A nanobody against an immunity protein from Nonlabens

Target sequence: MNEEIYISDSFGDFNVVVEGDEHSLWAYVFENVNEEYQILCDGFICSRGLTVQSNEDVKTYIEKGSQPPLMEEYASTVAIQENLSPTDISISINMVEIVVEVKSVPFLKIDFEHLKPYSKAVSKDGPYGFAWREEI

Starting nanobody sequence: EVQLVESGGGVVQPGGSLRLSCVASRIIASSTTMAWYRQTPGNQRDWLATILQLDFTLYADSVKGRFTVSRDNAKNTVYLQMNSLRPEDTALYYCRDIVFGYWGQGTLVTVSS

Backbone model:
Amino acid sequence: MNEEIYISDSFGDFNVVVEGDEHSLWAYVFENVNEEYQILCDGFICSRGLTVQSNEDVKTYIEKGSQPPLMEEYASTVAIQENLSPTDISISINMVEIVVEVKSVPFLKIDFEHLKPYSKAVSKDGPYGFAWREEI
Amino acid sequence: EVQLVESGGGVVQPGGSLRLSCVASRIIASSTTMAWYRQTPGNQRDWLATILQLDFTLYADSVKGRFTVSRDNAKNTVYLQMNSLRPEDTALYYCRDIVFGYWGQGTLVTVSS
Repeated sequence: MNEEIYISDSFGDFNVVVEGDEHSLWAYVFENVNEEYQILCDGFICSRGLTVQSNEDVKTYIEKGSQPPLMEEYASTVAIQENLSPTDISISINMVEIVVEVKSVPFLKIDFEHLKPYSKAVSKDGPYGFAWREEI
Repeated sequence: EVQLVESGGGVVQPGGSLRLSCVASRIIASSTTMAWYRQTPGNQRDWLATILQLDFTLYADSVKGRFTVSRDNAKNTVYLQMNSLRPEDTALYYCRDIVFGYWGQGTLVTVSS
């Protein structure tokens, strides 16, 4: 059902990988220091079609070593993005932040100062990071 | 290269407590998903607890209410507080980075009377 997604980009010593698992799309941020990577942050981008209702449902994925699938409690109205392909995803990196777009819409923003991931797929702050905040 | 170092294991009597530590190098543990597992000889590693962003926590039923995972951002350290220990909690305890699946070398906990 879901196409494999693995996309990377870099800016200076920073590298960002966007990777899809069976249920979710995530970003992982690295810094290269003297040819050794430091893992800085996980960023939840969106669900690929699955939401789950309870902590018990999440635990079956977690115990297998997977990232948690999105709980419905934390899902925004745009949380589910079906039929994603690599061409739907773009990464922008500058000195201040990383932005990941899904189908030309910004879905994830991670600022470098605090390493806080903001996601449009998230309705409230919690295990998937922070809910996206828009300017008026 | 990522390094995870567990410590705090030891010998304790049933009903006792221990606090395990996992110090990460080249991982900002406060910004990533970290987990605790344990292993007894001849068995697969069993998941115990996971700490997610904003300190959201999940526990295996076998340890819920007795074990608590937490972290200290200033020390880049994840903890497992183990209370009401039982002989069946005797195992080698590992912390794990979820993204790449790195493991530490483990710290041994022995619960015996």

The target was immunity protein 50 of a polymorphic toxin system, possibly a single domain of it. Residues are numbered sequentially along each chain, without an antibody numbering scheme. All structures were predicted, and every binding outcome was computed from their interfaces rather than measured.

The site had three parts. The nanobody's CDR1 lay along the target strand from E36 to D42, making backbone hydrogen bonds with I39 and D42, while CDR3 covered neighbouring Y28 and F30. CDR2 met the target loop from D125 to F130, along with P68 and M71. CDR2 and framework residues also rested on the target helix from N55 to E63. Each candidate mutated the working design, the best nanobody so far, and was compared with it.

Taken alone, T32L in CDR1 was predicted to bind about as tightly as the working design. Threonine had touched target C41, and leucine reached I39 and D42 as well. However, binder R26 lost its salt bridge to target E36 and traded its backbone bond with I39 for one with Y37. Gains and losses may have cancelled, and the mutation was dropped.

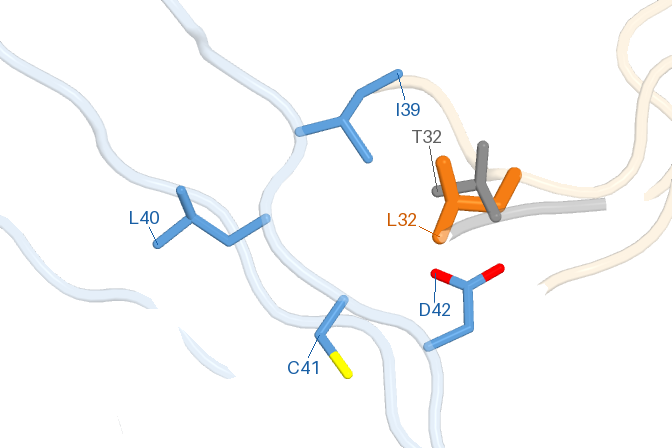
T32L beside target I39 to D42, with the old side chain gray, the new one orange and target residues blue. Dashes in these pictures mark polar contacts in a single prediction; the discussion ignores those that don't recur across predictions.

The predicted affinity of the candidate with I28V, Y59M and F100L came out even. In CDR1, V28 kept the backbone bond to target I39 and exchanged contact with Q38 for L115. In CDR2, M59 bonded to target K59 through its backbone, as tyrosine had. In CDR3, L100 still covered target F30 and I39. The main interactions seemed to survive, but none of the mutations was kept.

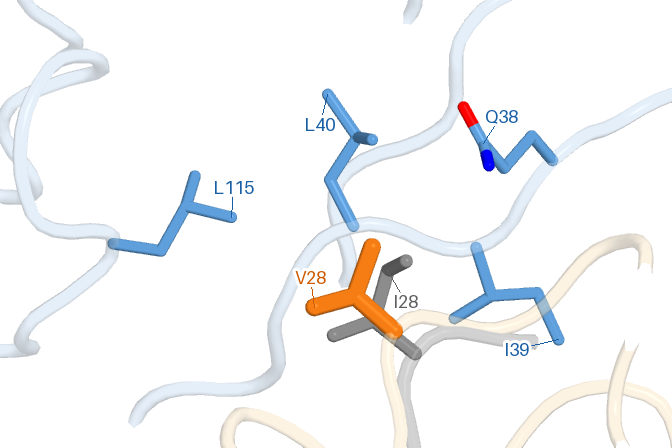
I28V with target Q38, I39, L40 and L115.

S31M, T50I and Y102H were evaluated together, and the result was a looser binder in the model. M31 reached target P117 but lacked serine's backbone bond to D42, and binder R26 and I28 lost theirs to I39. I50 touched target I62 as threonine had, while H102 gave up a faint contact with I39. Disrupted pairing along the strand was a plausible cause, though no single mutation could be blamed.

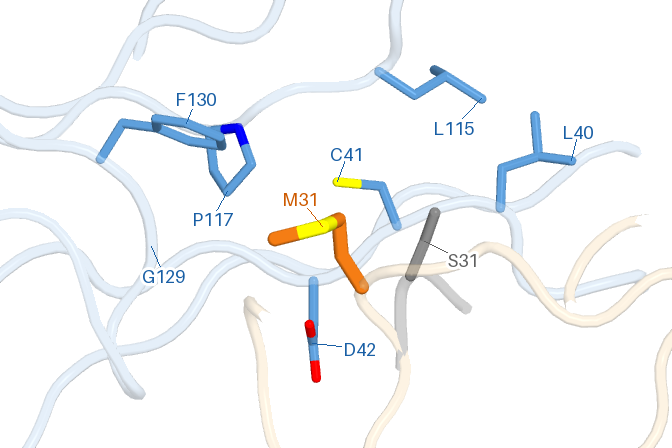
S31M among target L40, C41, D42, L115, P117 and F130.

Incorporating T50N, L54I and I98Y reduced the predicted affinity. N50 still met target I62 and Y98 still met Q67, so neither found a new partner. I54, branched closer to the backbone than leucine, lost target G129, and binder F100 shifted from F30 to Y37. These modest changes did not single out a cause, and the set was discarded.

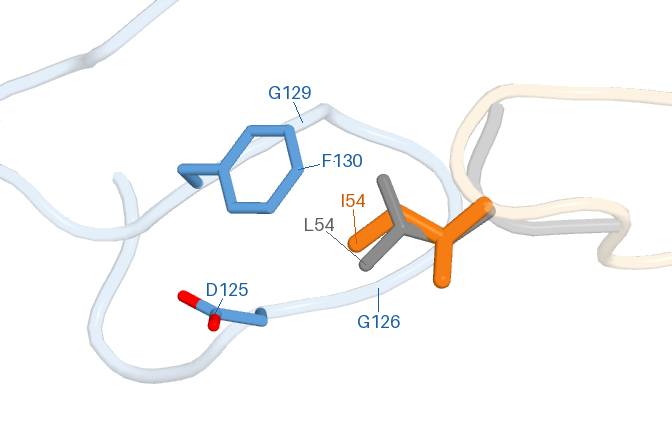
L54I against target D125, G126, G129 and F130.

With L54Y in CDR2, the computed affinity sank far below that of the working design. Leucine had fitted against target D125, G126, G129 and F130. Tyrosine kept only F130 and turned toward K116 and P117, bonding to the backbone of L115. Binder Q53 also lost target P127 and G129. The long aromatic side chain was probably too large to sit against this loop.

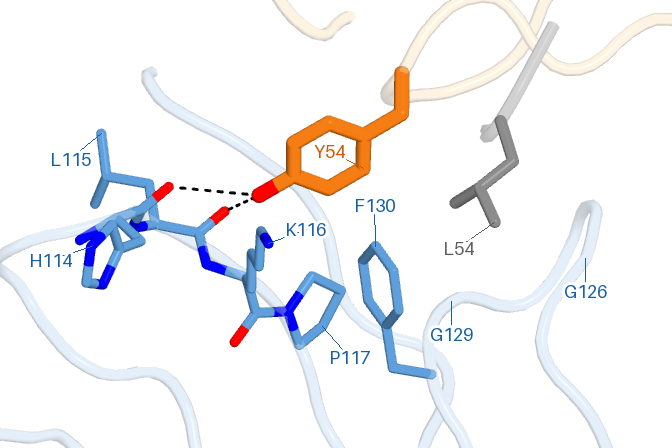
L54Y with target H114 to P117, G126, G129 and F130.

The next candidate carried R26F, T33Y and Q53F, and modelled binding dropped sharply. Three polar side chains had been replaced: R26 had paired with target E36, T33 had bonded to Q67, and Q53 to the backbone of D42. Aromatic rings might have removed these bonds or crowded the interface, but the complex could not be placed reliably, so the explanation remained uncertain.

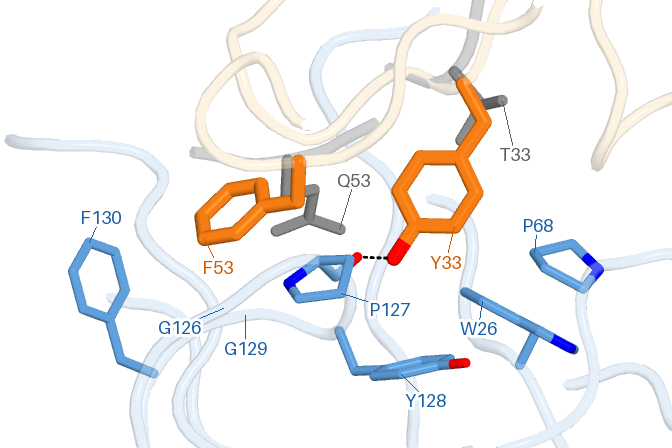
Q53F and T33Y near target W26, P68 and G126 to F130.

On its own, T32V was predicted to bind more tightly than the working design. Valine replaced threonine's hydroxyl with a methyl group, kept target C41 and added I39. Binder Q53 lost its bond to D42 but gained P117, and V99 gained F30. Since leucine had brought no benefit, the position seemed to favor a nonpolar side chain of threonine's compact shape. T32V entered the working design.

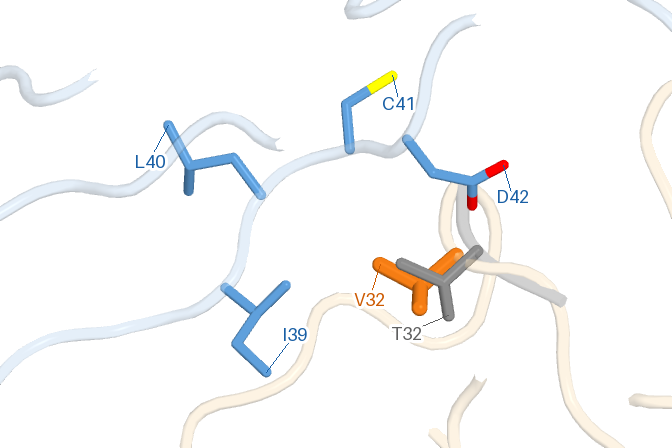
T32V beside target I39, L40, C41 and D42.

The modelled affinity of the candidate with L52E, F56W and Y59S, all in CDR2, came out behind. E52 placed a charge against target P68 and P127, nonpolar rings that could offer it no partner. W56 kept phenylalanine's contacts with target M71 and P127 but lost N55, and S59 made a backbone bond to K59. Either the charge or the larger ring could have been costly, and the set was dropped.

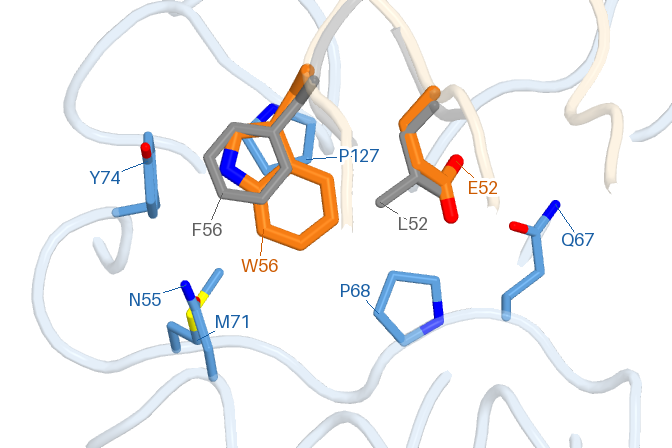
F56W and L52E with target N55, Q67, P68, M71, Y74 and P127.

F56Y was then evaluated alone and gave an equally tight binder by prediction. Tyrosine kept the ring against target M71 and P127 but lost contact with N55, and its hydroxyl found no partner. The working design retained phenylalanine.

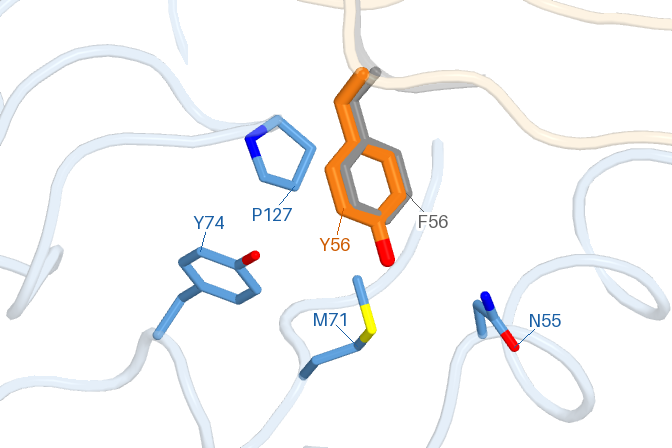
F56Y with target N55, M71, Y74 and P127.

Incorporating F56L greatly reduced the computed affinity. Leucine held only target P127, losing both N55 and M71. Because tyrosine had lost N55 without penalty, the loss of M71 looked more important. A flat aromatic ring apparently spanned this surface in a way that leucine could not.

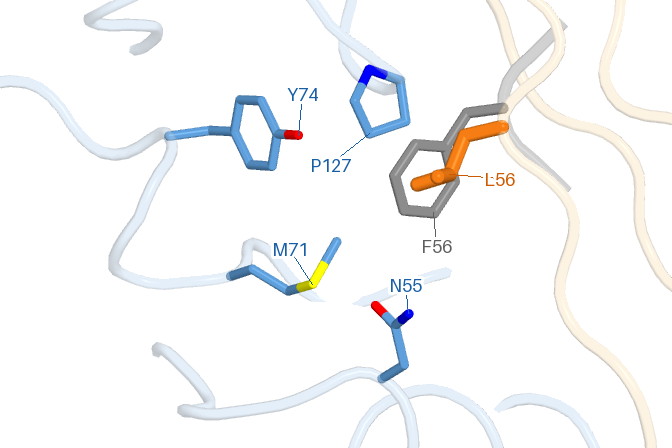
F56L with target N55, M71, Y74 and P127.

With T33N, F56Y and V99G, the predicted affinity rose above that of the working design. N33 kept a backbone bond to target D42, while the side-chain bond moved from D42 to Q67. This time Y56 hydrogen-bonded to target N55 while covering M71 and P127. G99 gave up valine's packing on target Y28, F30 and I39, and binder R26 lost its salt bridge to E36. F56Y alone had been neutral, so the gain presumably needed at least one of the other mutations. All three were carried forward.

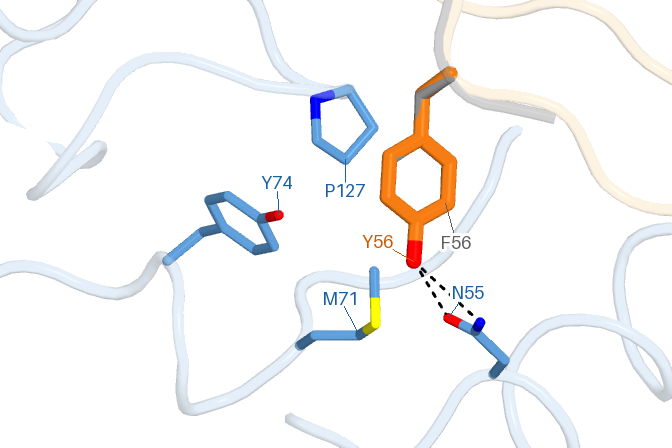
F56Y, one of this candidate's mutations, with target N55, M71, Y74 and P127.

When Q53G was tried in CDR2, modelled binding fell steeply. Glutamine had bonded to the backbone of target D42 and packed on P127, Y128 and G129. Glycine made no lasting contact, and binder S31 and V32 both lost target C41. The long side chain probably helped seat the nanobody between strand and loop, and it was retained.

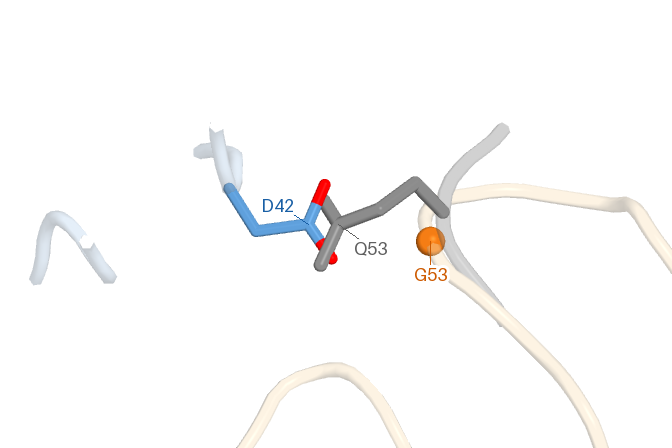
Q53G near target D42, with the previous binder laid onto the new pose.

Taken alone, L54N was expected to bind as tightly as the working design. Asparagine, close to leucine in size, still touched target G126 and F130 and added hydrogen bonds to the backbone of G126 and G129. Those bonds may only have repaid the cost of taking an amide out of water. Leucine stayed.

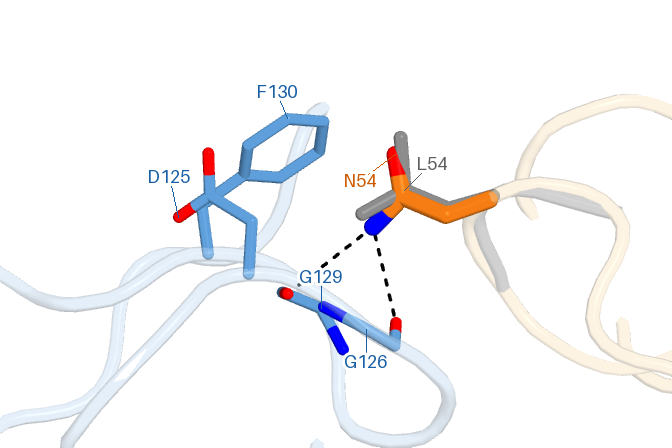
L54N against target D125, G126, G129 and F130.

The predicted affinity of the A29V candidate came out ahead. This CDR1 alanine had only grazed target L40, and valine made no persistent contact, so direct packing did not explain the gain. Nearby, binder S31 moved its hydrogen bond from the backbone of target L115 to that of L40, and E1 regained a backbone bond to E36. Valine may have adjusted the shape of CDR1, and it joined the working design.

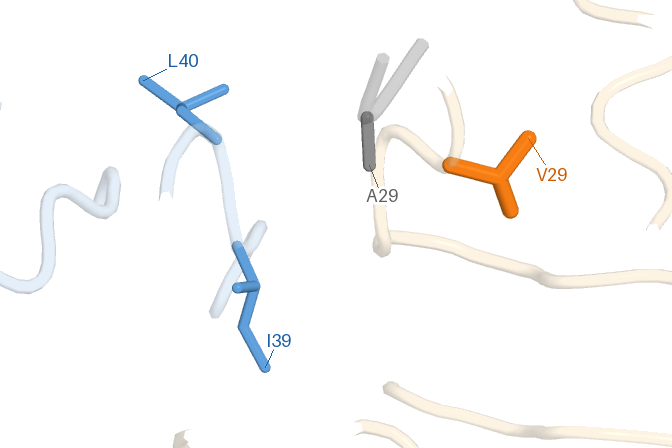
A29V near target I39 and L40.

N33Q, L54H and F100W were evaluated together and left the computed affinity level. Q33 kept the bonds to target D42 and Q67 and reached W26. H54, shorter than tyrosine, stayed on the target loop and bonded to the backbone of G126. W100 added target V17. Against this, binder D97 approached target D42, a like charge, and V2 and I98 lost their contacts with I39 and Q67. The set was not kept.

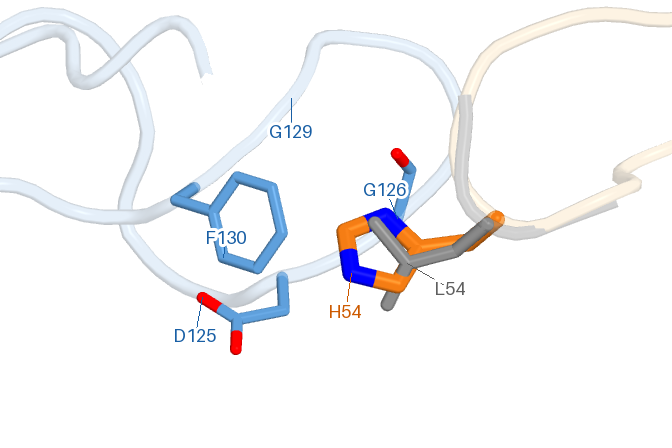
L54H against target D125, G126, G129 and F130.

Incorporating S31I, V32T and Y56F lowered the predicted affinity. I31 packed on target L40 and L115 but could not make serine's hydrogen bond to the L40 backbone. T32 kept valine's contacts with a more polar side chain, and F56 lost the bond to target N55. The decline agreed with the earlier preference for V32, although the three effects could not be separated. None was retained.

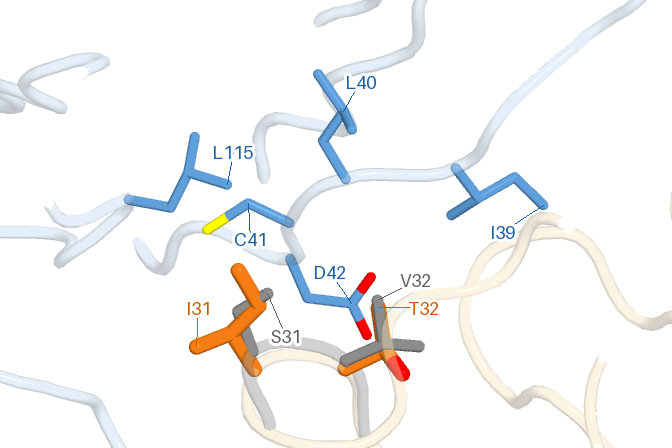
S31I and V32T with target I39 to D42 and L115.

The best design was therefore the one reached with A29V, carrying A29V, T32V, T33N, F56Y and V99G. It had a confidently modelled interface and was predicted to bind far better than the starting nanobody.

Final nanobody sequence: EVQLVESGGGVVQPGGSLRLSCVASRIIVSSVNMAWYRQTPGNQRDWLATILQLDYTLYADSVKGRFTVSRDNAKNTVYLQMNSLRPEDTALYYCRDIGFGYWGQGTLVTVSS

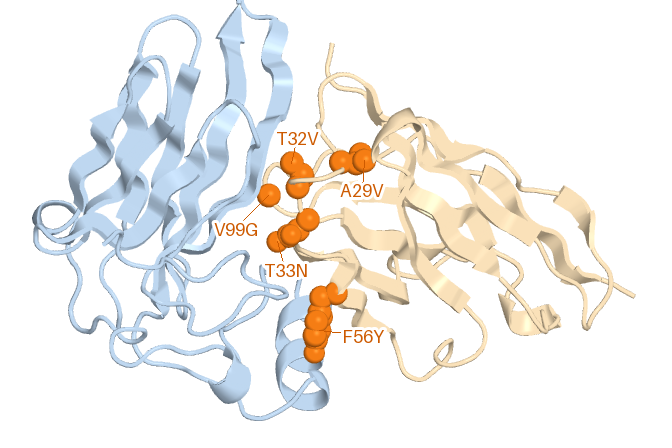
The final complex, with the target pale blue, the nanobody pale orange and the mutated side chains as orange spheres.

The predictions favored a CDR1 whose backbone paired with target I39 and D42, with compact valine at binder position 32 against C41 and valine at 29 as an apparently indirect support. Small, polar serine seemed to suit position 31, since both candidates with bulkier nonpolar residues there fell behind, albeit alongside other mutations. An amide at 33 could bond to target Q67. In CDR3, hydrophobic residues of several sizes at 100 covered target F30 and I39.

In CDR2, the predictions favored keeping glutamine at 53 against the target's P127 to G129, and a medium-sized residue at 54, either leucine or one able to bond to the loop backbone. Position 56 called for an aromatic ring across target M71 and P127, with tyrosine able to bond to N55 in the final setting. The clearest mutations to avoid were glycine at 53, tyrosine at 54 and leucine at 56, along with the combination of aromatic residues at 26, 33 and 53.